A glutamine on a helix of the arsenic resistance N-acetyltransferase ArsN2, from Sporomusaceae, offers a binder both an amide for hydrogen bonding and a short hydrocarbon stem to lean against. The rest of the site includes a nonpolar patch around the target's N-terminus and a run of aspartates just beyond it.

The target sequence is: MHPASPDDLSDIKSLLTGNGLPTDGIAEHLSNFLTADKNGVVGIIGLELSERDALLRSLAVSGDWRKRGLGSTLITQALEMARQMGAITAYLLTNTAEQFVTRWGFTPIDRNEIPANLLKNSALAASCPTSSTCMQKNL

The starting design, an 88-residue helical minibinder, is: MSEKARRRRIREEMYRRIAEVVRKYAGDPERMEEAYRELLEVYREYRDYFGPEEFAQAVLYFAVQNGAYRNFRRVAARIARLRRLYRR

All structures and binding changes described here are computed by a model, not measured.

At the outset, the binder's first helix presents basic side chains to target Asp7, Asp8 and Asp11. Its third helix covers target Met1, Pro3 and Leu34, and joins the fourth in contacting the glutamine, Gln84. Each design is made from, and compared with, the best so far, called the incumbent.

The first design is R11Y+Q57D+A68S. Binder Arg11 forms a salt bridge with target Asp7 and a hydrogen bond to Ser5, Gln57 rests against target Pro3 and Ser31, and Ala68 grazes target Gln84. What happens to predicted binding is that it goes down sharply. The model finds no reliable placement for this binder. Removing a positive charge and adding a negative one near an acidic surface is a plausible cause, though the mutations cannot be separated.

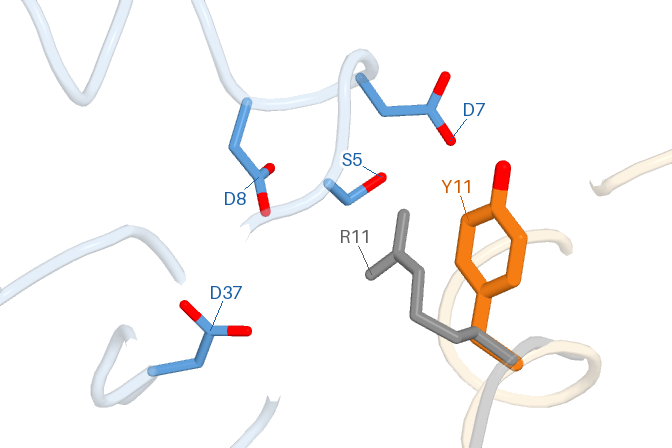
R11Y, overlaid on the incumbent's pose, is shown with the old side chain in gray, the new one in orange, and target Ser5, Asp7, Asp8 and Asp37 in blue. Throughout, dashed lines are the polar contacts of just the one model drawn; only those that persist from model to model count as bonds in the text.

Y61H+A63T alters the third helix. Binder Tyr61 lies across target Met1, Pro3 and Leu34 and hydrogen-bonds to the Met1 backbone, while Ala63 only brushes target Gln84. Applied to this binder, the pair yields a looser predicted complex. Its geometry is uncertain, but the smaller, more polar histidine may cover the nonpolar patch poorly.

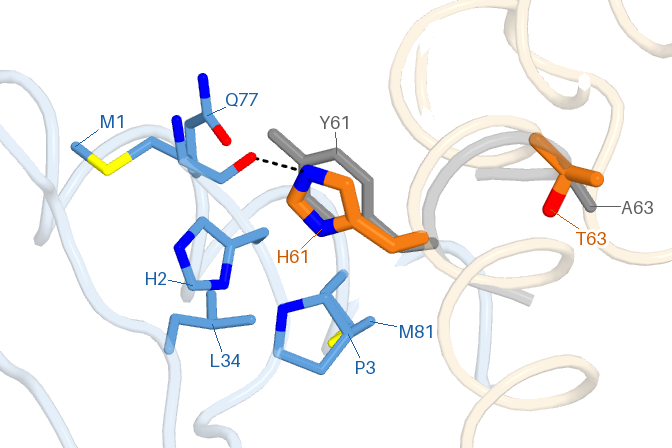
Y61H+A63T is shown with target Met1, Pro3, Leu34 and Met81.

R11Q+Y61H replaces both the arginine that engages target Ser5 and Asp7 and the tyrosine over the nonpolar patch. The combination is computed to be strongly unfavorable for binding, and no dependable pose emerges. Since the loss exceeds that of the other histidine design, the charge on binder Arg11 probably matters: glutamine can donate hydrogen bonds but cannot form a salt bridge.

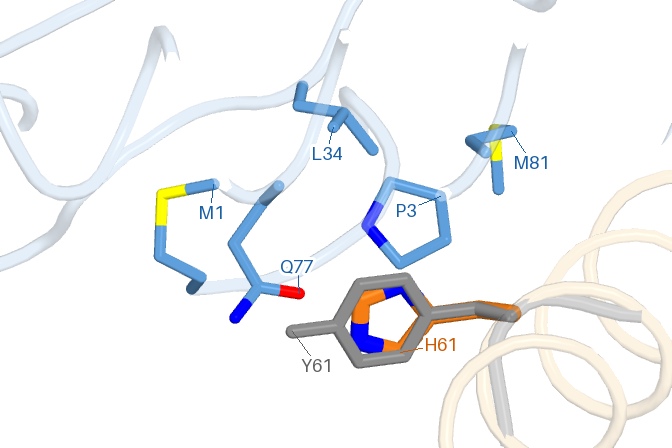
Y61H is overlaid on the incumbent's pose beside target Met1, Pro3 and Leu34.

In R7Y+R8L, the outgoing binder residues are Arg7, paired with target Asp7, and Arg8, paired with target Asp8 and Asp11. The model flags this design as probably far looser than the incumbent and cannot settle on how it docks. Neither replacement is charged, so the target's carboxylates presumably lose their counterions.

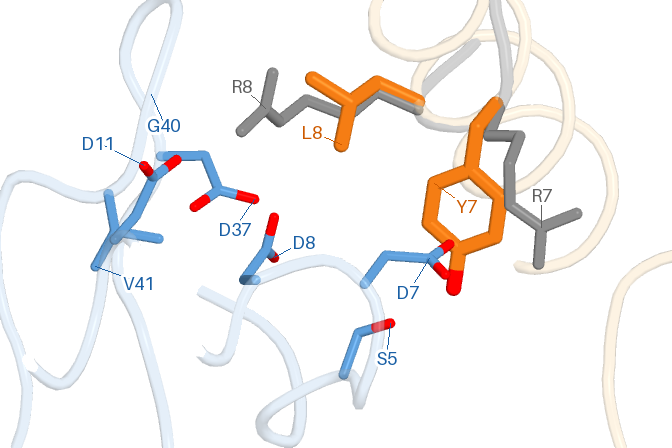
R7Y+R8L is overlaid on the incumbent's pose near target Asp7, Asp8 and Asp11.

V64Y+Y69E falls at the other end of the interface. Binder Val64 nestles against target Glu80, Met81 and Gln84, Tyr69 lies on target Gln84 and Met85, and both hydrogen-bond to Gln84 through their backbones. The takeaway is that predicted binding deteriorates severely. With no trustworthy pose, the cause is conjecture: tyrosine may crowd the space that valine fills, and glutamate is a poor partner for methionine.

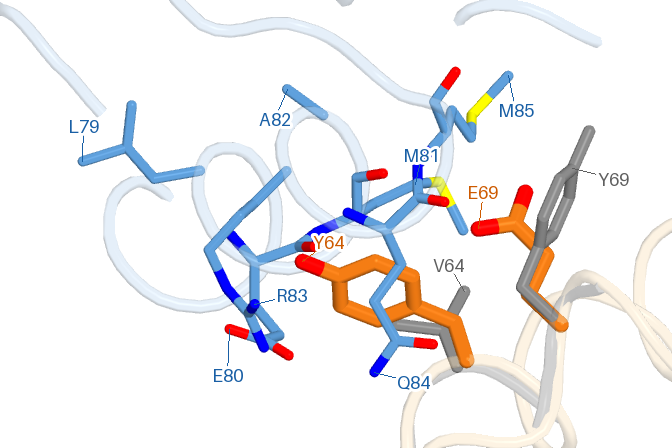
V64Y+Y69E is overlaid on the incumbent's pose against target Glu80, Met81, Gln84 and Met85.

E41A+G67N changes binder Glu41, which makes no lasting contact from the second helix, and Gly67, a loop residue just within reach of target Gln84. For this variant, the predicted strength of binding grows. Asn67 now hydrogen-bonds to that glutamine, while Ala41 stays out of contact. Amides can both donate and accept hydrogen bonds, so the new pairing is the likelier explanation, although it is not tested alone. Both mutations are carried forward.

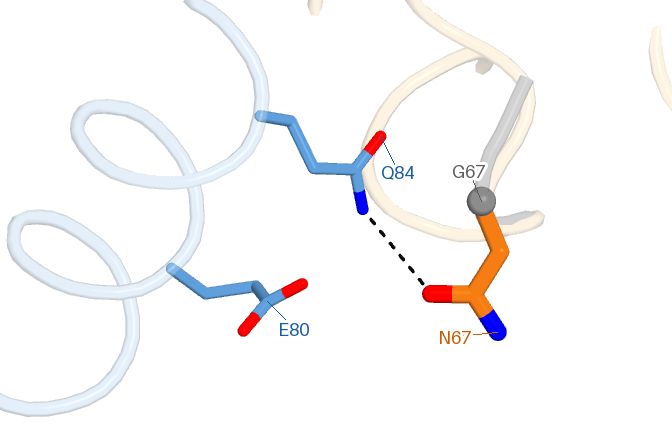
G67N is shown with target Glu80 and Gln84.

Next comes R23A+Y61F. Binder Arg23 has no regular partner, whereas Tyr61 in the incumbent touches target Met1, His2, Pro3, Leu34 and Met81 and keeps its hydrogen bond to the Met1 backbone. With these mutations, modelled binding goes up. Phe61 covers much the same patch, exchanging target Met81 for Gln77. The bond to Met1 disappears, as does one from binder Gln65 to target Gln77. Perhaps the tyrosine hydroxyl costs more to strip of water than its bond repays, though R23A may contribute too. This design becomes the incumbent.

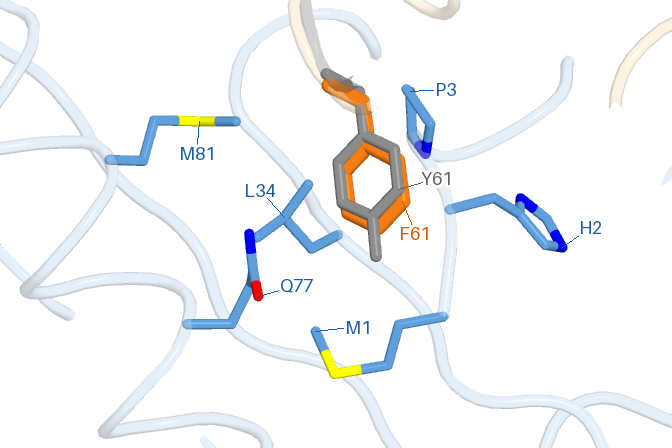
Y61F is shown among target Met1, His2, Pro3, Leu34, Gln77 and Met81.

G27N+Q57R+A58G involves binder Gly27, in a loop that does not engage the target, Gln57, against target Pro3 and Ser31, and Ala58, which skims that proline. Applied together, the mutations yield a binder predicted to be tighter. The contacts do not explain why, since each new residue behaves much like its predecessor. Arg57 may benefit from longer-range attraction to the acidic site. All three mutations are kept.

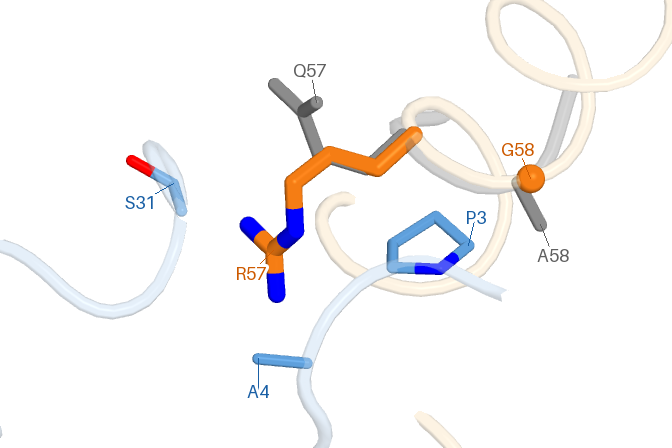
Q57R+A58G is shown with target Pro3, Ala4 and Ser31.

F50M+E54V replaces binder Phe50, in glancing contact with target Asp7, and Glu54, which hydrogen-bonds to target Ser5. The pair is predicted to be unfavorable for binding. Met50 and Val54 make only marginal contacts, and the first helix changes partners: binder Arg11 leaves target Asp7 for Asp37 and no longer leans on Ser5, while Arg8 picks up target Asp11 and Asn39. Valine's side chain cannot accept the serine's hydrogen bond, and the rearranged salt bridges apparently do not compensate.

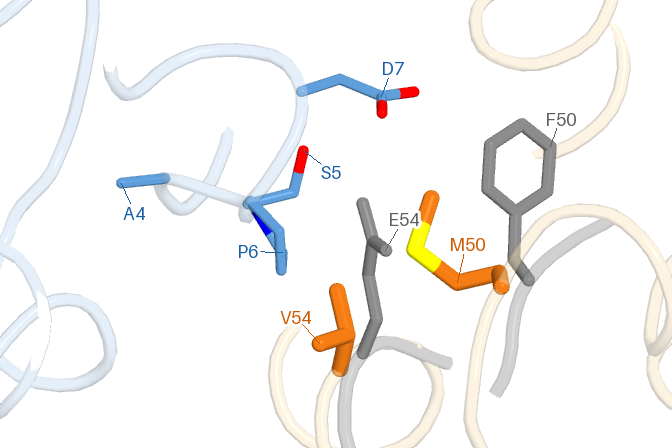
F50M+E54V is shown along target Ala4, Ser5, Pro6 and Asp7.

R11E+N67M exchanges the binder arginine that holds target Ser5 and Asp7 and the asparagine bonded to target Gln84. The prediction flags it as probably much looser than the incumbent. No convincing complex results. Glutamate would be expected to repel Asp7, in keeping with the losses seen when tyrosine or glutamine occupies this position, and methionine lacks the asparagine's amide.

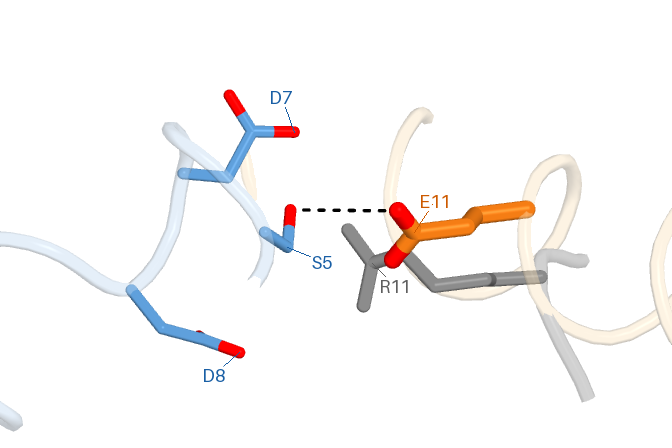
R11E is shown with target Ser5, Asp7 and Asp8.

F61Y+A63G+N67G restores two starting residues and puts a glycine in the third helix. In the incumbent, Phe61 covers the target's N-terminal patch, Ala63 brushes target Gln84, and Asn67 bonds to it. The upshot is that computed binding deteriorates. Tyr61 regains its hydrogen bond to the target Met1 backbone, but Gly67 hardly reaches the glutamine. This supports the earlier reading of positions 61 and 67, with the caveat that Gly63 could also destabilize its helix.

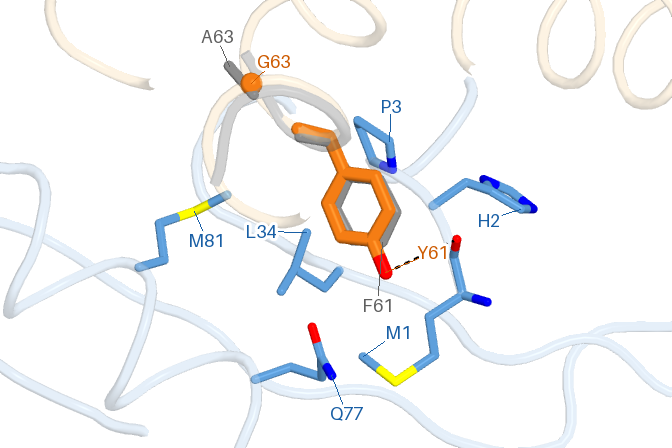
F61Y+A63G is shown with target Met1, His2, Pro3 and Leu34.

Y15I+A68H+Y69Q alters binder Tyr15, which rests on target His2, along with Ala68 and Tyr69, whose backbones both bond to target Gln84 in the incumbent. Tyr69 also lies against that glutamine and target Met85. For this variant, the expected strength of binding shrinks greatly, and the pose is unresolved. Lost aromatic surface is a likely cause, and histidine may also be too bulky where the backbone approaches the target so closely.

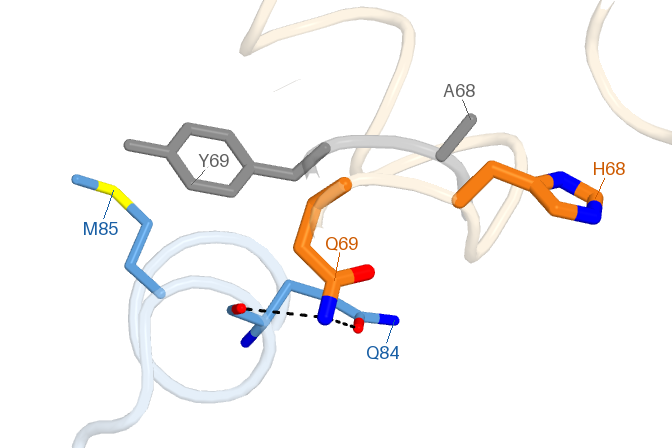
A68H+Y69Q is shown beside target Gln84 and Met85.

L60I+R81E concerns binder Leu60 and Arg81, neither of which consistently meets the target. With this pair, predicted binding stays about where it is, and the incumbent stands. The new residues are equally uninvolved, suggesting that even a charge reversal can be tolerated outside the interface.

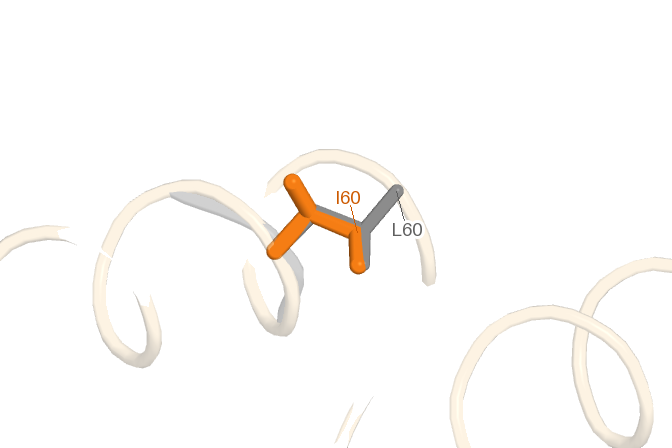
L60I is shown with no target residue near enough to draw.

D28S+R70H changes binder Asp28, a loop residue without a target partner, and Arg70, which lightly touches target Gln84. It yields a binder modelled as roughly equivalent to the incumbent and is not adopted. His70 gains a hydrogen bond to the Gln84 backbone, but such a bond may do little more than replace one to water.

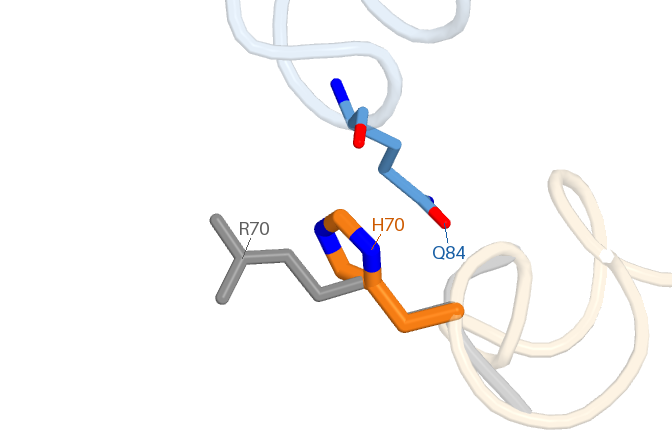
R70H is shown with target Gln84.

V21I+R70H replaces the same peripheral arginine, this time together with binder Val21, which has no sustained contact with the target. The pair is predicted to be essentially neutral for binding, so the incumbent remains. Ile21 finds no partner, and His70 again bonds to the backbone of target Gln84 without evident benefit.

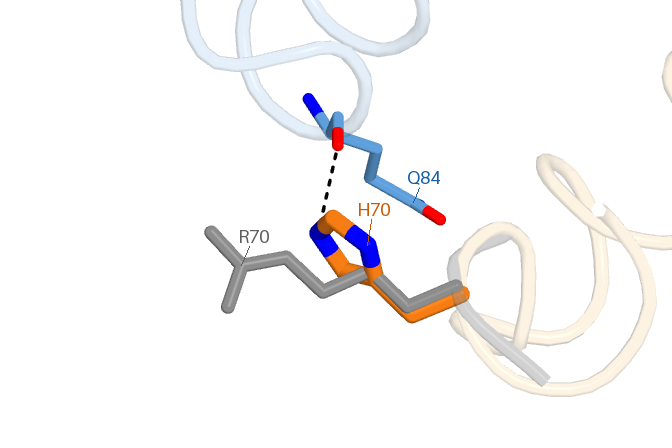
R70H, here from the design containing V21I, is shown beside target Gln84.

P52A+R70H couples that mutation with one at binder Pro52, a noncontacting residue of the third helix. The model marks it as probably indistinguishable from the incumbent, which is retained. Neither Ala52 nor His70 holds a contact here. Similar outcomes with and without the histidine's hydrogen bond imply that it is worth little.

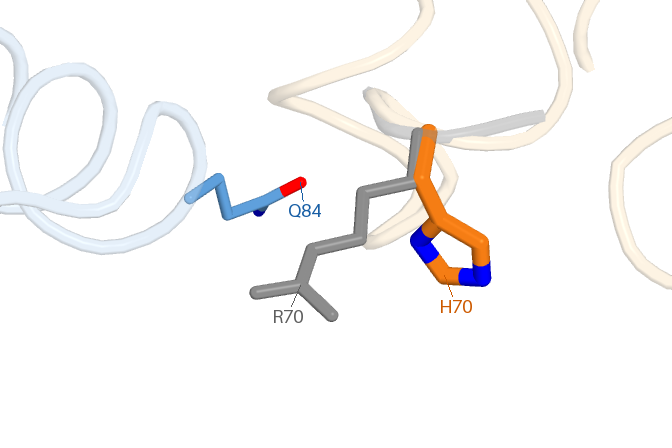
R70H, here from the design containing P52A, is shown with target Gln84.

In Q65A+L85K, binder Gln65 is in only faint contact with target Gln77, and Leu85 lies outside the interface. The takeaway is that predicted binding holds steady, and neither mutation is kept. Ala65 and Lys85 make no persistent contacts, so what remains of the interaction with Gln77 appears dispensable.

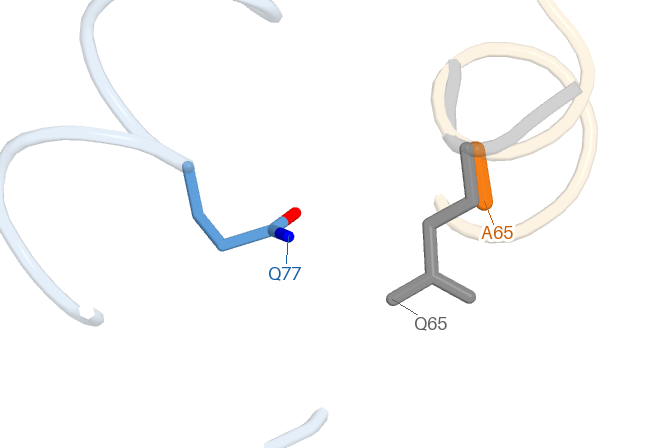
Q65A is shown with target Gln77.

R7L+R8G replaces the binder arginines that form salt bridges with target Asp7 and Asp8, respectively. For this variant, the computed strength of binding shrinks drastically. The binder cannot be placed with any assurance. As with R7Y+R8L, lost charge pairing is the natural inference, and glycine may weaken the first helix as well.

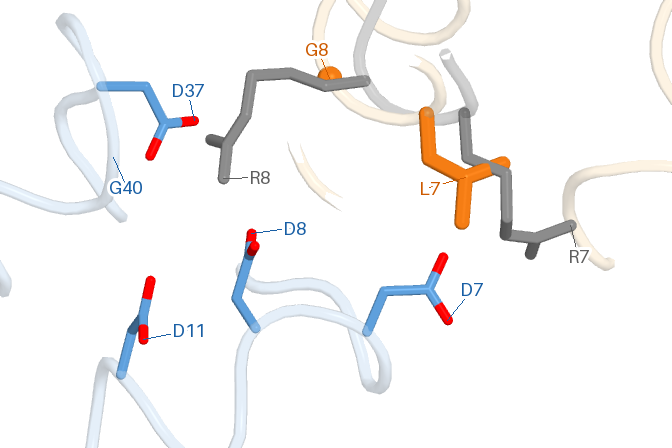
R7L+R8G is shown near target Asp7, Asp8, Asp11 and Asp37.

R7G+F61M changes binder Arg7, paired with target Asp7, and Phe61, which lies over target Met1, His2, Pro3 and Leu34. What happens to modelled binding is that it falls steeply. Gly7 loses touch with the target, whereas Met61 reaches the same residues as the ring it replaces. Binder Arg11 gains a salt bridge to target Asp37, and Tyr15 a contact with target Pro3. The loss may reflect the missing Arg7 salt bridge, a flexible chain fitting the patch less well than a rigid ring, or both.

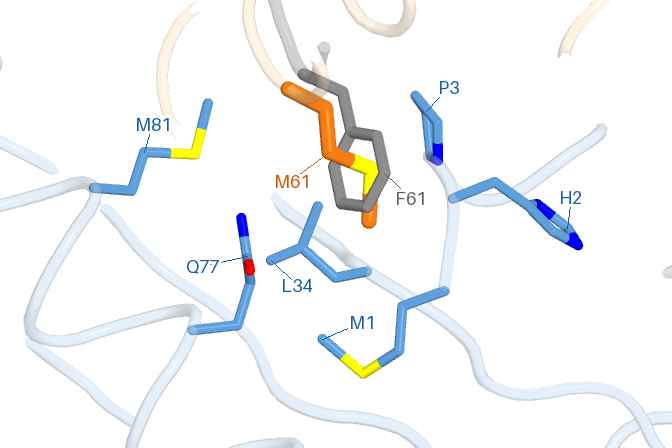
F61M is shown among target Met1, His2, Pro3 and Leu34.

The best design overall is the incumbent established by G27N+Q57R+A58G. It carries R23A+G27N+E41A+Q57R+A58G+Y61F+G67N, has a confidently modelled interface, and is predicted to bind far better than the starting design.

Its sequence is: MSEKARRRRIREEMYRRIAEVVAKYANDPERMEEAYRELLAVYREYRDYFGPEEFARGVLFFAVQNNAYRNFRRVAARIARLRRLYRR

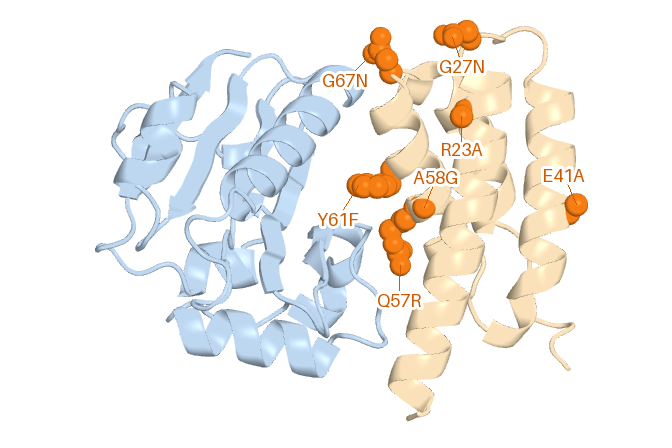
The whole final complex is shown with the target in pale blue, the binder in pale orange, and the side chains that differ from the start as orange spheres.

The predictions favor a binder that meets each part of this site with its own chemistry. Opposite target Asp7, Asp8 and Asp11, they favor positive charge, supplied by binder Arg7, Arg8 and Arg11 alongside the untested Lys4. Every design that replaces one of these arginines fares far worse, although always in the company of other mutations. Target Ser5 appears best served by a hydrogen-bond acceptor such as binder Glu54.

Over target Met1, His2, Pro3 and Leu34, the preference is for a nonpolar aromatic ring at binder position 61, with Tyr15 and Arg57 covering the margins. Around target Gln84 and Met85, the favored arrangement has a compact Val64, an amide at Asn67, a small Ala68 and an aromatic Tyr69, with the binder's backbone close enough to hydrogen-bond to the glutamine.

The predictions argue against neutral or acidic replacements for the arginines facing the aspartates, against histidine or methionine at binder position 61, and against adding bulk at positions 64 or 68 while giving up the ring at 69. They offer little reward for an extra hydrogen bond at the rim, such as the one from binder His70.